# Mutational analysis of a minibinder against a universal stress protein

The target is a universal stress protein from Burkholderiaceae.

Target sequence: MRSVLLAYDGSDSARLAATFAIEMTGRYNAHLHVLCVAAERDLGLEMDTQSLVDQEMTHCEDVLAGLDLGTIENATAGVAVGNAAEEIIRYAREYDIDHIVVGHRGHGLLDRWMIGSVARHVVAFAPCAVTVVRDPPPDEAGGSVNLVEAGK

Starting binder sequence: MEEEVEMYLFKVEGEGRFLFIIPNPDEEDKEEDLQEAEDQKEMAEENPGYYLLFFPFNEDEEDLSEEEKEEVEEMVDEVFEKVEEILAQ

Predicted starting complex, target first:
Amino acid sequence: MRSVLLAYDGSDSARLAATFAIEMTGRYNAHLHVLCVAAERDLGLEMDTQSLVDQEMTHCEDVLAGLDLGTIENATAGVAVGNAAEEIIRYAREYDIDHIVVGHRGHGLLDRWMIGSVARHVVAFAPCAVTVVRDPPPDEAGGSVNLVEAGK
Amino acid sequence: MEEEVEMYLFKVEGEGRFLFIIPNPDEEDKEEDLQEAEDQKEMAEENPGYYLLFFPFNEDEEDLSEEEKEEVEEMVDEVFEKVEEILAQ
Repeated sequence: MRSVLLAYDGSDSARLAATFAIEMTGRYNAHLHVLCVAAERDLGLEMDTQSLVDQEMTHCEDVLAGLDLGTIENATAGVAVGNAAEEIIRYAREYDIDHIVVGHRGHGLLDRWMIGSVARHVVAFAPCAVTVVRDPPPDEAGGSVNLVEAGK
Repeated sequence: MEEEVEMYLFKVEGEGRFLFIIPNPDEEDKEEDLQEAEDQKEMAEENPGYYLLFFPFNEDEEDLSEEEKEEVEEMVDEVFEKVEEILAQ
């Protein structure tokens, strides 16, 4: 493993993903790539879409500036504009990423168990292995489940 | 078209949980994938949280027809539904 891509938006799940990606990078002595995607959004007709993109890019720059990479010496950080999942996959192909790390994204606490659409799309179409990192479930029930894979 | 997904649940002692998913396993790739999963399981034991390791569902998205892309997305959605059931327990 030579290159790790962290998709990072500063969310709580992304911070957990960053911790895992930093440890993975250190364990394999890899190069860490950090990508923040400034989402293109069509929030309304006749709106100043360039101003909205500029705000998203500034948010990404702030988020990346606040990320503590600890002892990682070989890191690259960048901002891309576009659809988050598509930009993550495109980056992974362009830079021959060996492993992608993403956070679980929900819609607040009510949706904590749901995997966000970005993670699903990245898992479906990424050219390499993907680790999705999420918070533990809110309850404390500890149990084991044997899940048997079933074909079609 | 026939699709297979193998899911391996590793109950991590302590506070971590690690789930390992191999879509469409190949005997040769499976051995290497299992070795990588063991390394990540060790990292998961050091850090609180839940970790879902997915090996690639396909390596060449550009070669897939629209029907094949839809089939991959459906398979991924089914896998995530099962994962969410496990994590909700």

All structures and binding outcomes described here are computed predictions, not measurements.

Round 1. With aspartate in place of the binder's Glu6 and histidine in place of Asn47, the modelled interface is essentially unchanged. Loop residue His47 keeps the hydrogen bond to target Glu23 and adds packing there and on Thr19, while Asp6 only grazes target Lys152. Binder Asn58 loses a hydrogen bond, perhaps offsetting the gains. The starting design remains the parent.

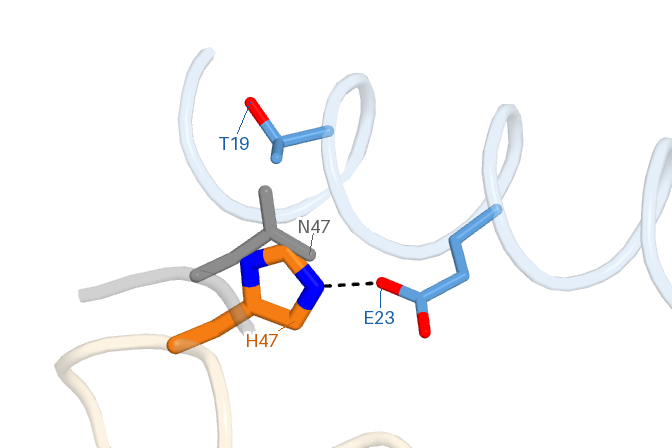
Histidine (orange) in place of binder Asn47 (gray), with target Thr19 and Glu23 in blue. Only one of the repeated predictions is pictured each time, with dashes for its possible hydrogen bonds; the text follows the consensus of the predictions, so the two can differ.

Round 2. Tyrosine in place of Gly49 and isoleucine in place of Glu84 make the modelled interface deteriorate. Tyr49 reaches target Leu16 and Thr19, and position 84 trades a salt bridge with target Arg134 for packing against Trp113. Losing a flexible loop glycine may be the cost, although neither mutation is isolated.

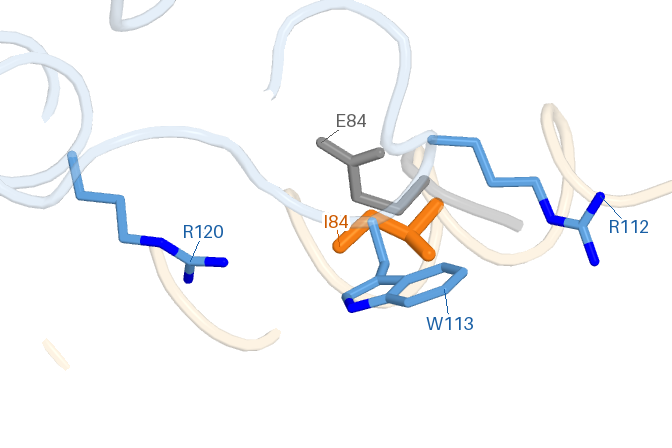
Isoleucine in place of Glu84 near target Arg112, Trp113 and Arg120, with the parent overlaid on the new pose.

Round 3. Given leucine in place of Phe55 and tyrosine in place of Glu61, the modelled interface improves. Leu55 largely withdraws from target Ala129, and Tyr61 stays against target Phe125 but gives up the salt bridge to Arg93. An aromatic neighbour may suit Phe125, though the contacts do not clearly explain the gain. Both loop mutations enter the parent.

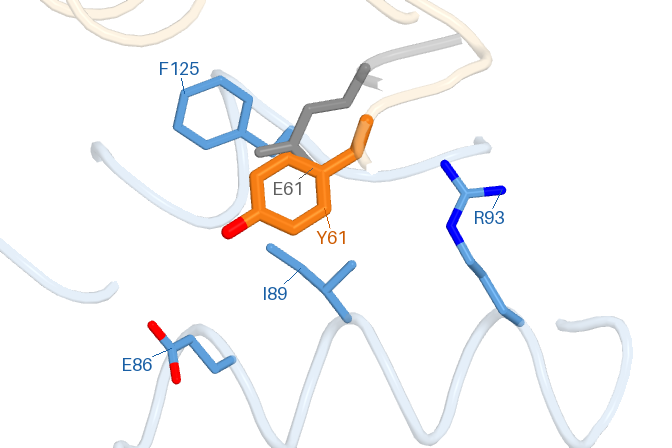
Tyrosine in place of Glu61, with target Ile89, Arg93 and Phe125.

Round 4. Valine in place of Gln40 and glutamine in place of Tyr50 leave the modelled interface about level. Position 40 exchanges a hydrogen bond to target Thr131 for contact with Phe20. Gln50 loses target Pro136 but keeps Pro137 and the backbone hydrogen bond to Arg134, suggesting that a ring is dispensable here. The parent is retained.

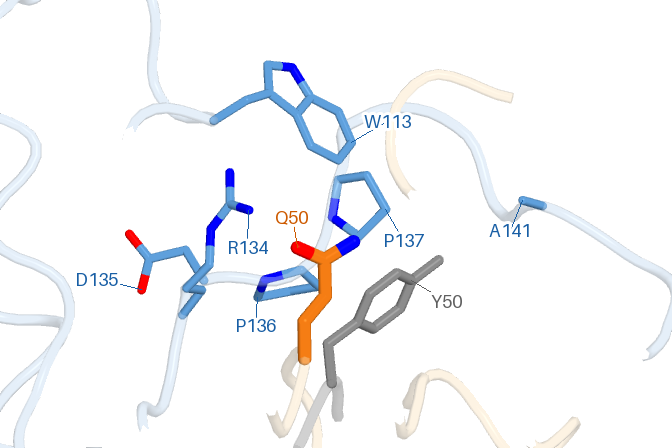
Glutamine in place of Tyr50, beside target Arg134, Pro136 and Pro137.

Round 5. With tryptophan in place of Pro56 and asparagine in place of Glu73, the modelled interface deteriorates sharply. Pro56 rests on target Cys128, whereas tryptophan only brushes that area; the binder shifts and its Phe57 leaves target Val123. Since Asn73 still meets target Phe125, the bulky replacement for a rigid loop proline is the likelier cause.

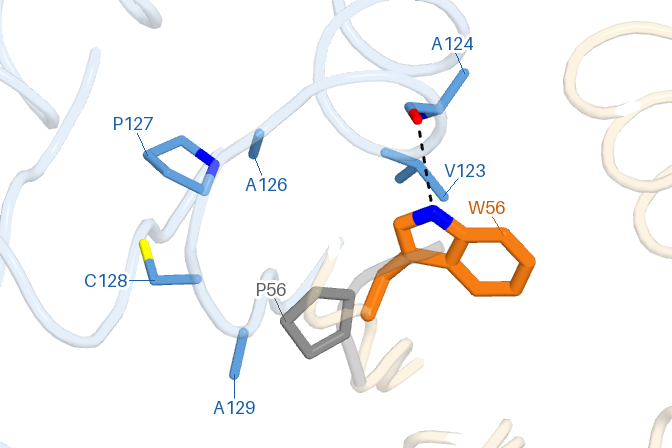
Tryptophan in place of Pro56, with target Val123, Ala124, Cys128 and Ala129.

Round 6. The binder takes phenylalanine in place of Tyr51 and asparagine in place of Ile86, and the modelled interface deteriorates. Strand residue Phe51 keeps target Phe20 and Val133 but loses Thr131, while Asn86 settles against target Val145. The missing hydroxyl or asparagine's poor fit to a helix could be responsible.

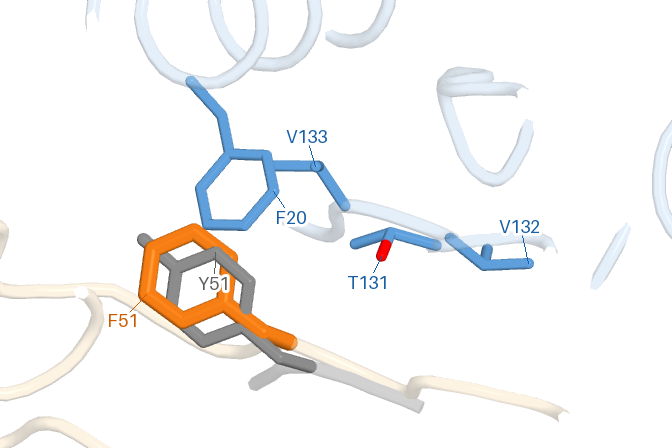
Phenylalanine in place of Tyr51, with target Phe20, Thr131 and Val133.

Round 7. With arginine in place of Asp39, valine in place of Met43 and leucine in place of Asn47, the modelled interface improves. Leu47 replaces a hydrogen bond to target Glu23 with packing on Thr19 and Phe20. Val43 keeps target Phe20, Glu23 and Arg27 but loses Met24, and binder Arg39 remains peripheral. Binder Glu36 and Pro48 gain target Tyr28 and Leu16, respectively. Better coverage of this partly nonpolar surface plausibly helps, and all three mutations pass into the parent.

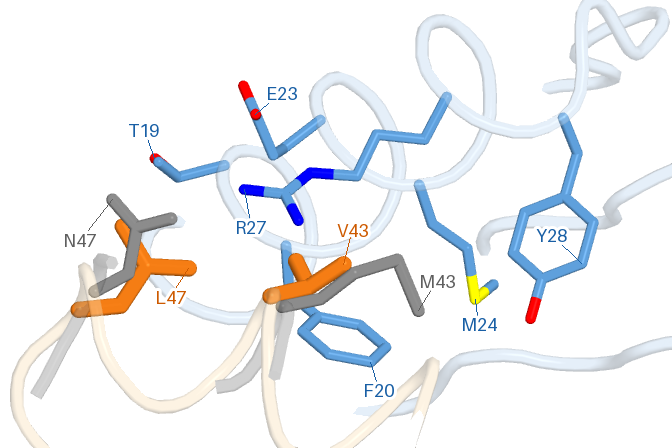
Valine in place of Met43 and leucine in place of Asn47, with target Thr19, Phe20, Glu23 and Arg27.

Round 8. Tyrosine in place of Glu36 and aspartate in place of Phe54 cause the modelled interface to deteriorate severely. The binder cannot be placed reliably, so its new contacts are unknown. In the parent, Glu36 hydrogen-bonds to target Tyr28, and Phe54 lies against target Val123 and Val132, a nonpolar site probably hostile to charge.

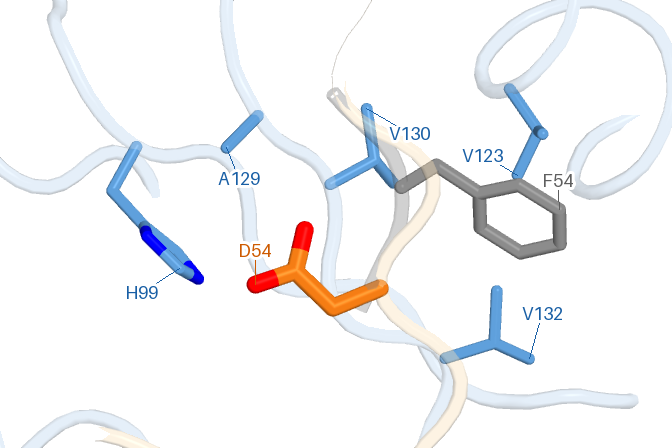
Aspartate in place of Phe54, with target Val123, Val130 and Val132.

Round 9. The first helix receives tyrosine in place of Arg39 and methionine in place of Glu42, and the modelled interface deteriorates. Tyr39 gains packing on target Tyr28 as binder Glu36 loses it, suggesting competition for that ring. Met42, like the glutamate, scarcely reaches target Arg27, and binder Gln40 loses its bond to target Thr131.

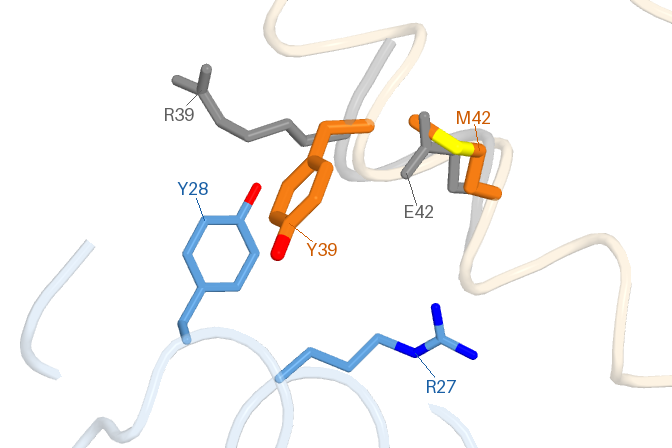
Tyrosine in place of Arg39 and methionine in place of Glu42, with target Arg27 and Tyr28.

Round 10. With tyrosine in place of Met7 and lysine in place of Tyr50, the modelled interface deteriorates greatly. Tyr7 forms new hydrogen bonds to target Glu149 and Gly151. Lys50 keeps the backbone bond to target Arg134 but loses both Pro136 and Pro137. Uncovering these prolines, or placing a positive charge near the arginine, may outweigh the additions.

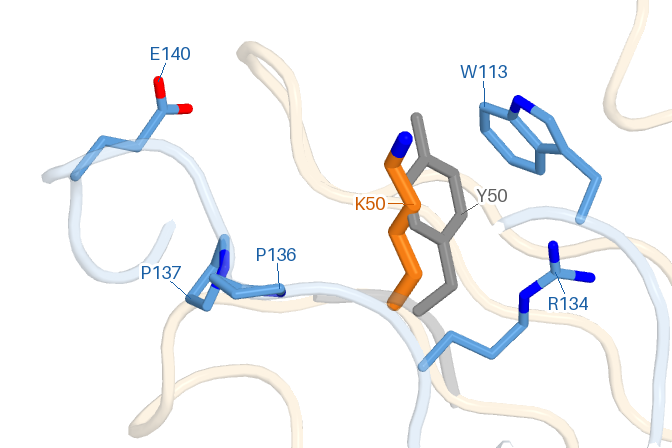
Lysine in place of Tyr50, with target Arg134, Pro136 and Pro137.

Round 11. Aspartate in place of Glu46 and lysine in place of Glu84 hardly alter the modelled interface. Their respective salt bridges to target Arg27 and Arg134 disappear, so neither seems essential, although easing repulsion between position 46 and target Glu23 may compensate. The parent stays.

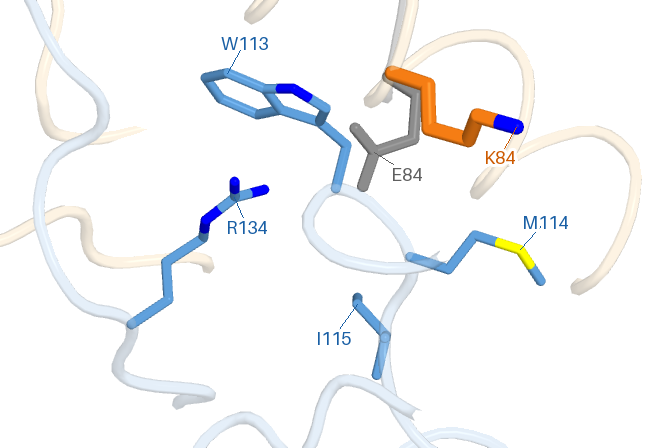
Lysine in place of Glu84, near target Trp113, Ile115 and Arg134.

Round 12. Given tyrosine in place of Leu47 and asparagine in place of Lys69, the modelled interface deteriorates steeply. Tyr47 holds target Thr19 but loses Phe20, and binder Glu36 and Gln40 lose their hydrogen bonds to the target. Asn69 still meets target Phe125, which suggests that the larger residue at 47 unsettles the adjoining helix.

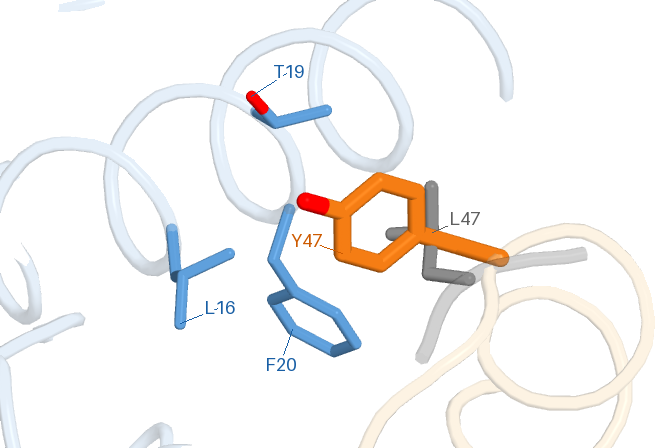
Tyrosine in place of Leu47, with target Leu16, Thr19 and Phe20.

Round 13. Proline in place of Ala44, with aspartate in place of both Asn58 and Glu62, makes the modelled interface deteriorate sharply. Proline probably distorts the first helix, where Glu36 loses target Tyr28 and Gln40 loses target Met24. Asp58 also forfeits the hydrogen bond to the target's Ala124 backbone, while Asp62 keeps the salt bridge to target Arg93 without the packing.

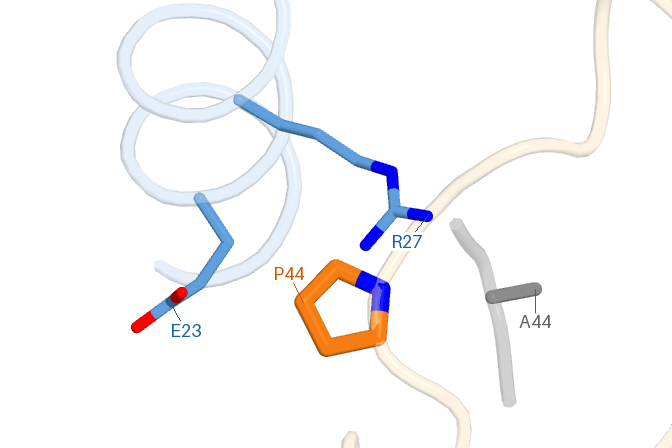
Proline in place of Ala44 near target Glu23 and Arg27, with the parent overlaid on the new pose.

Round 14. With tyrosine in place of Leu9, valine in place of Gln40 and aspartate in place of Phe54, the modelled interface deteriorates severely. The binder shifts, Tyr9 leaves target Leu147, and Val40 moves from target Met24 and Thr131 to Phe20. Asp54 loses both the valine packing and the backbone bond to target Val130. It is the leading suspect, since round 8 shares it and round 4 tolerates Val40.

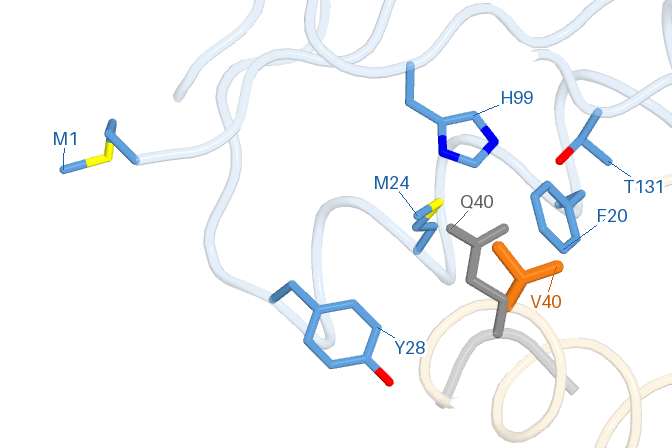
Valine in place of Gln40, with target Phe20, Met24 and Thr131.

Round 15. The binder takes phenylalanine in place of Leu9 and asparagine in place of Gly14, and the modelled interface holds steady. Neither new residue makes a lasting contact, so the packing of Leu9 on target Leu147 appears expendable. The parent is kept.

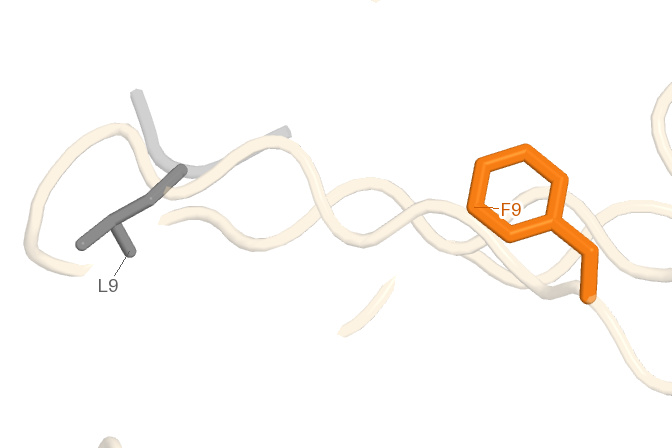
Phenylalanine in place of Leu9, with the parent overlaid on the new pose and no target residue near enough to draw.

Round 16. Methionine in place of Leu9, alanine in place of Arg39 and leucine in place of Val72 make the modelled interface deteriorate greatly. Met9 loosens from target Leu147, and Ala39 meets target Tyr28 while binder Glu36 loses it. Leu72 leaves target Phe125 and only skims Ala124, suggesting that it fits poorly where valine packs on both, though the effects cannot be separated.

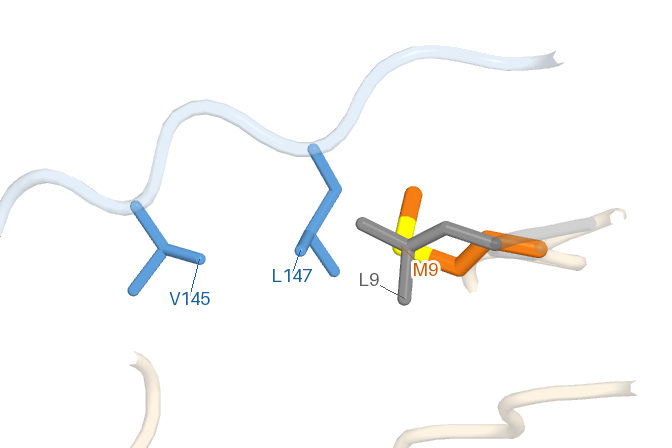
Methionine in place of Leu9, with target Val145 and Leu147.

The best design is the product of round 7, carrying Arg39, Val43, Leu47, Leu55 and Tyr61. Its modelled interface is confidently predicted and greatly improved over the start.

Final binder sequence: MEEEVEMYLFKVEGEGRFLFIIPNPDEEDKEEDLQEAERQKEVAEELPGYYLLFLPFNEDYEDLSEEEKEEVEEMVDEVFEKVEEILAQ

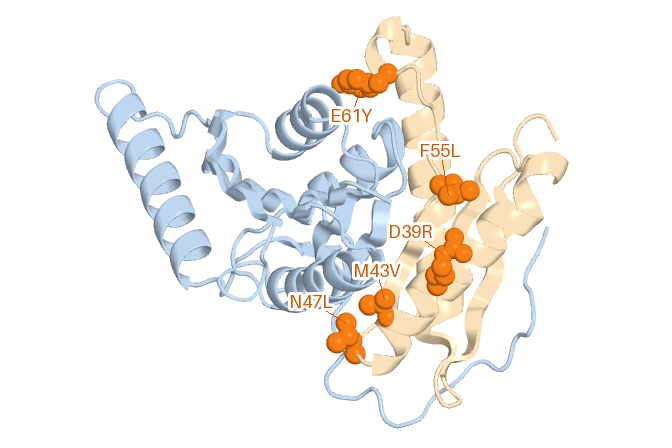
The final complex, with the target pale blue, the binder pale orange and side chains that differ from the start as orange spheres.

The predictions favor a binder strand whose Tyr50, Leu52 and Phe54 pair through the backbone with target Arg134, Val132 and Val130. Position 54 appears to need a large nonpolar side chain, whereas 50 also accepts glutamine. On one flank, the favored binder sets aliphatic Val43 and Leu47 and aromatic Tyr51 against target Phe20, with Glu36 hydrogen-bonding to target Tyr28. On the other, binder Pro56, Phe57, Tyr61, Val72, Val76 and Phe80 cover the target surface around Val123, Ala124, Phe125 and Cys128 with compact nonpolar or aromatic side chains.

Because every round combines mutations, the cautions are inferences. The predictions disfavor aspartate at binder position 54, lysine at 50, proline within the first helix, and extra bulk at 47, 49, 56 or 72. Salt bridges from positions 46 and 84, and contacts with the target's C-terminal tail, appear to add little to predicted binding.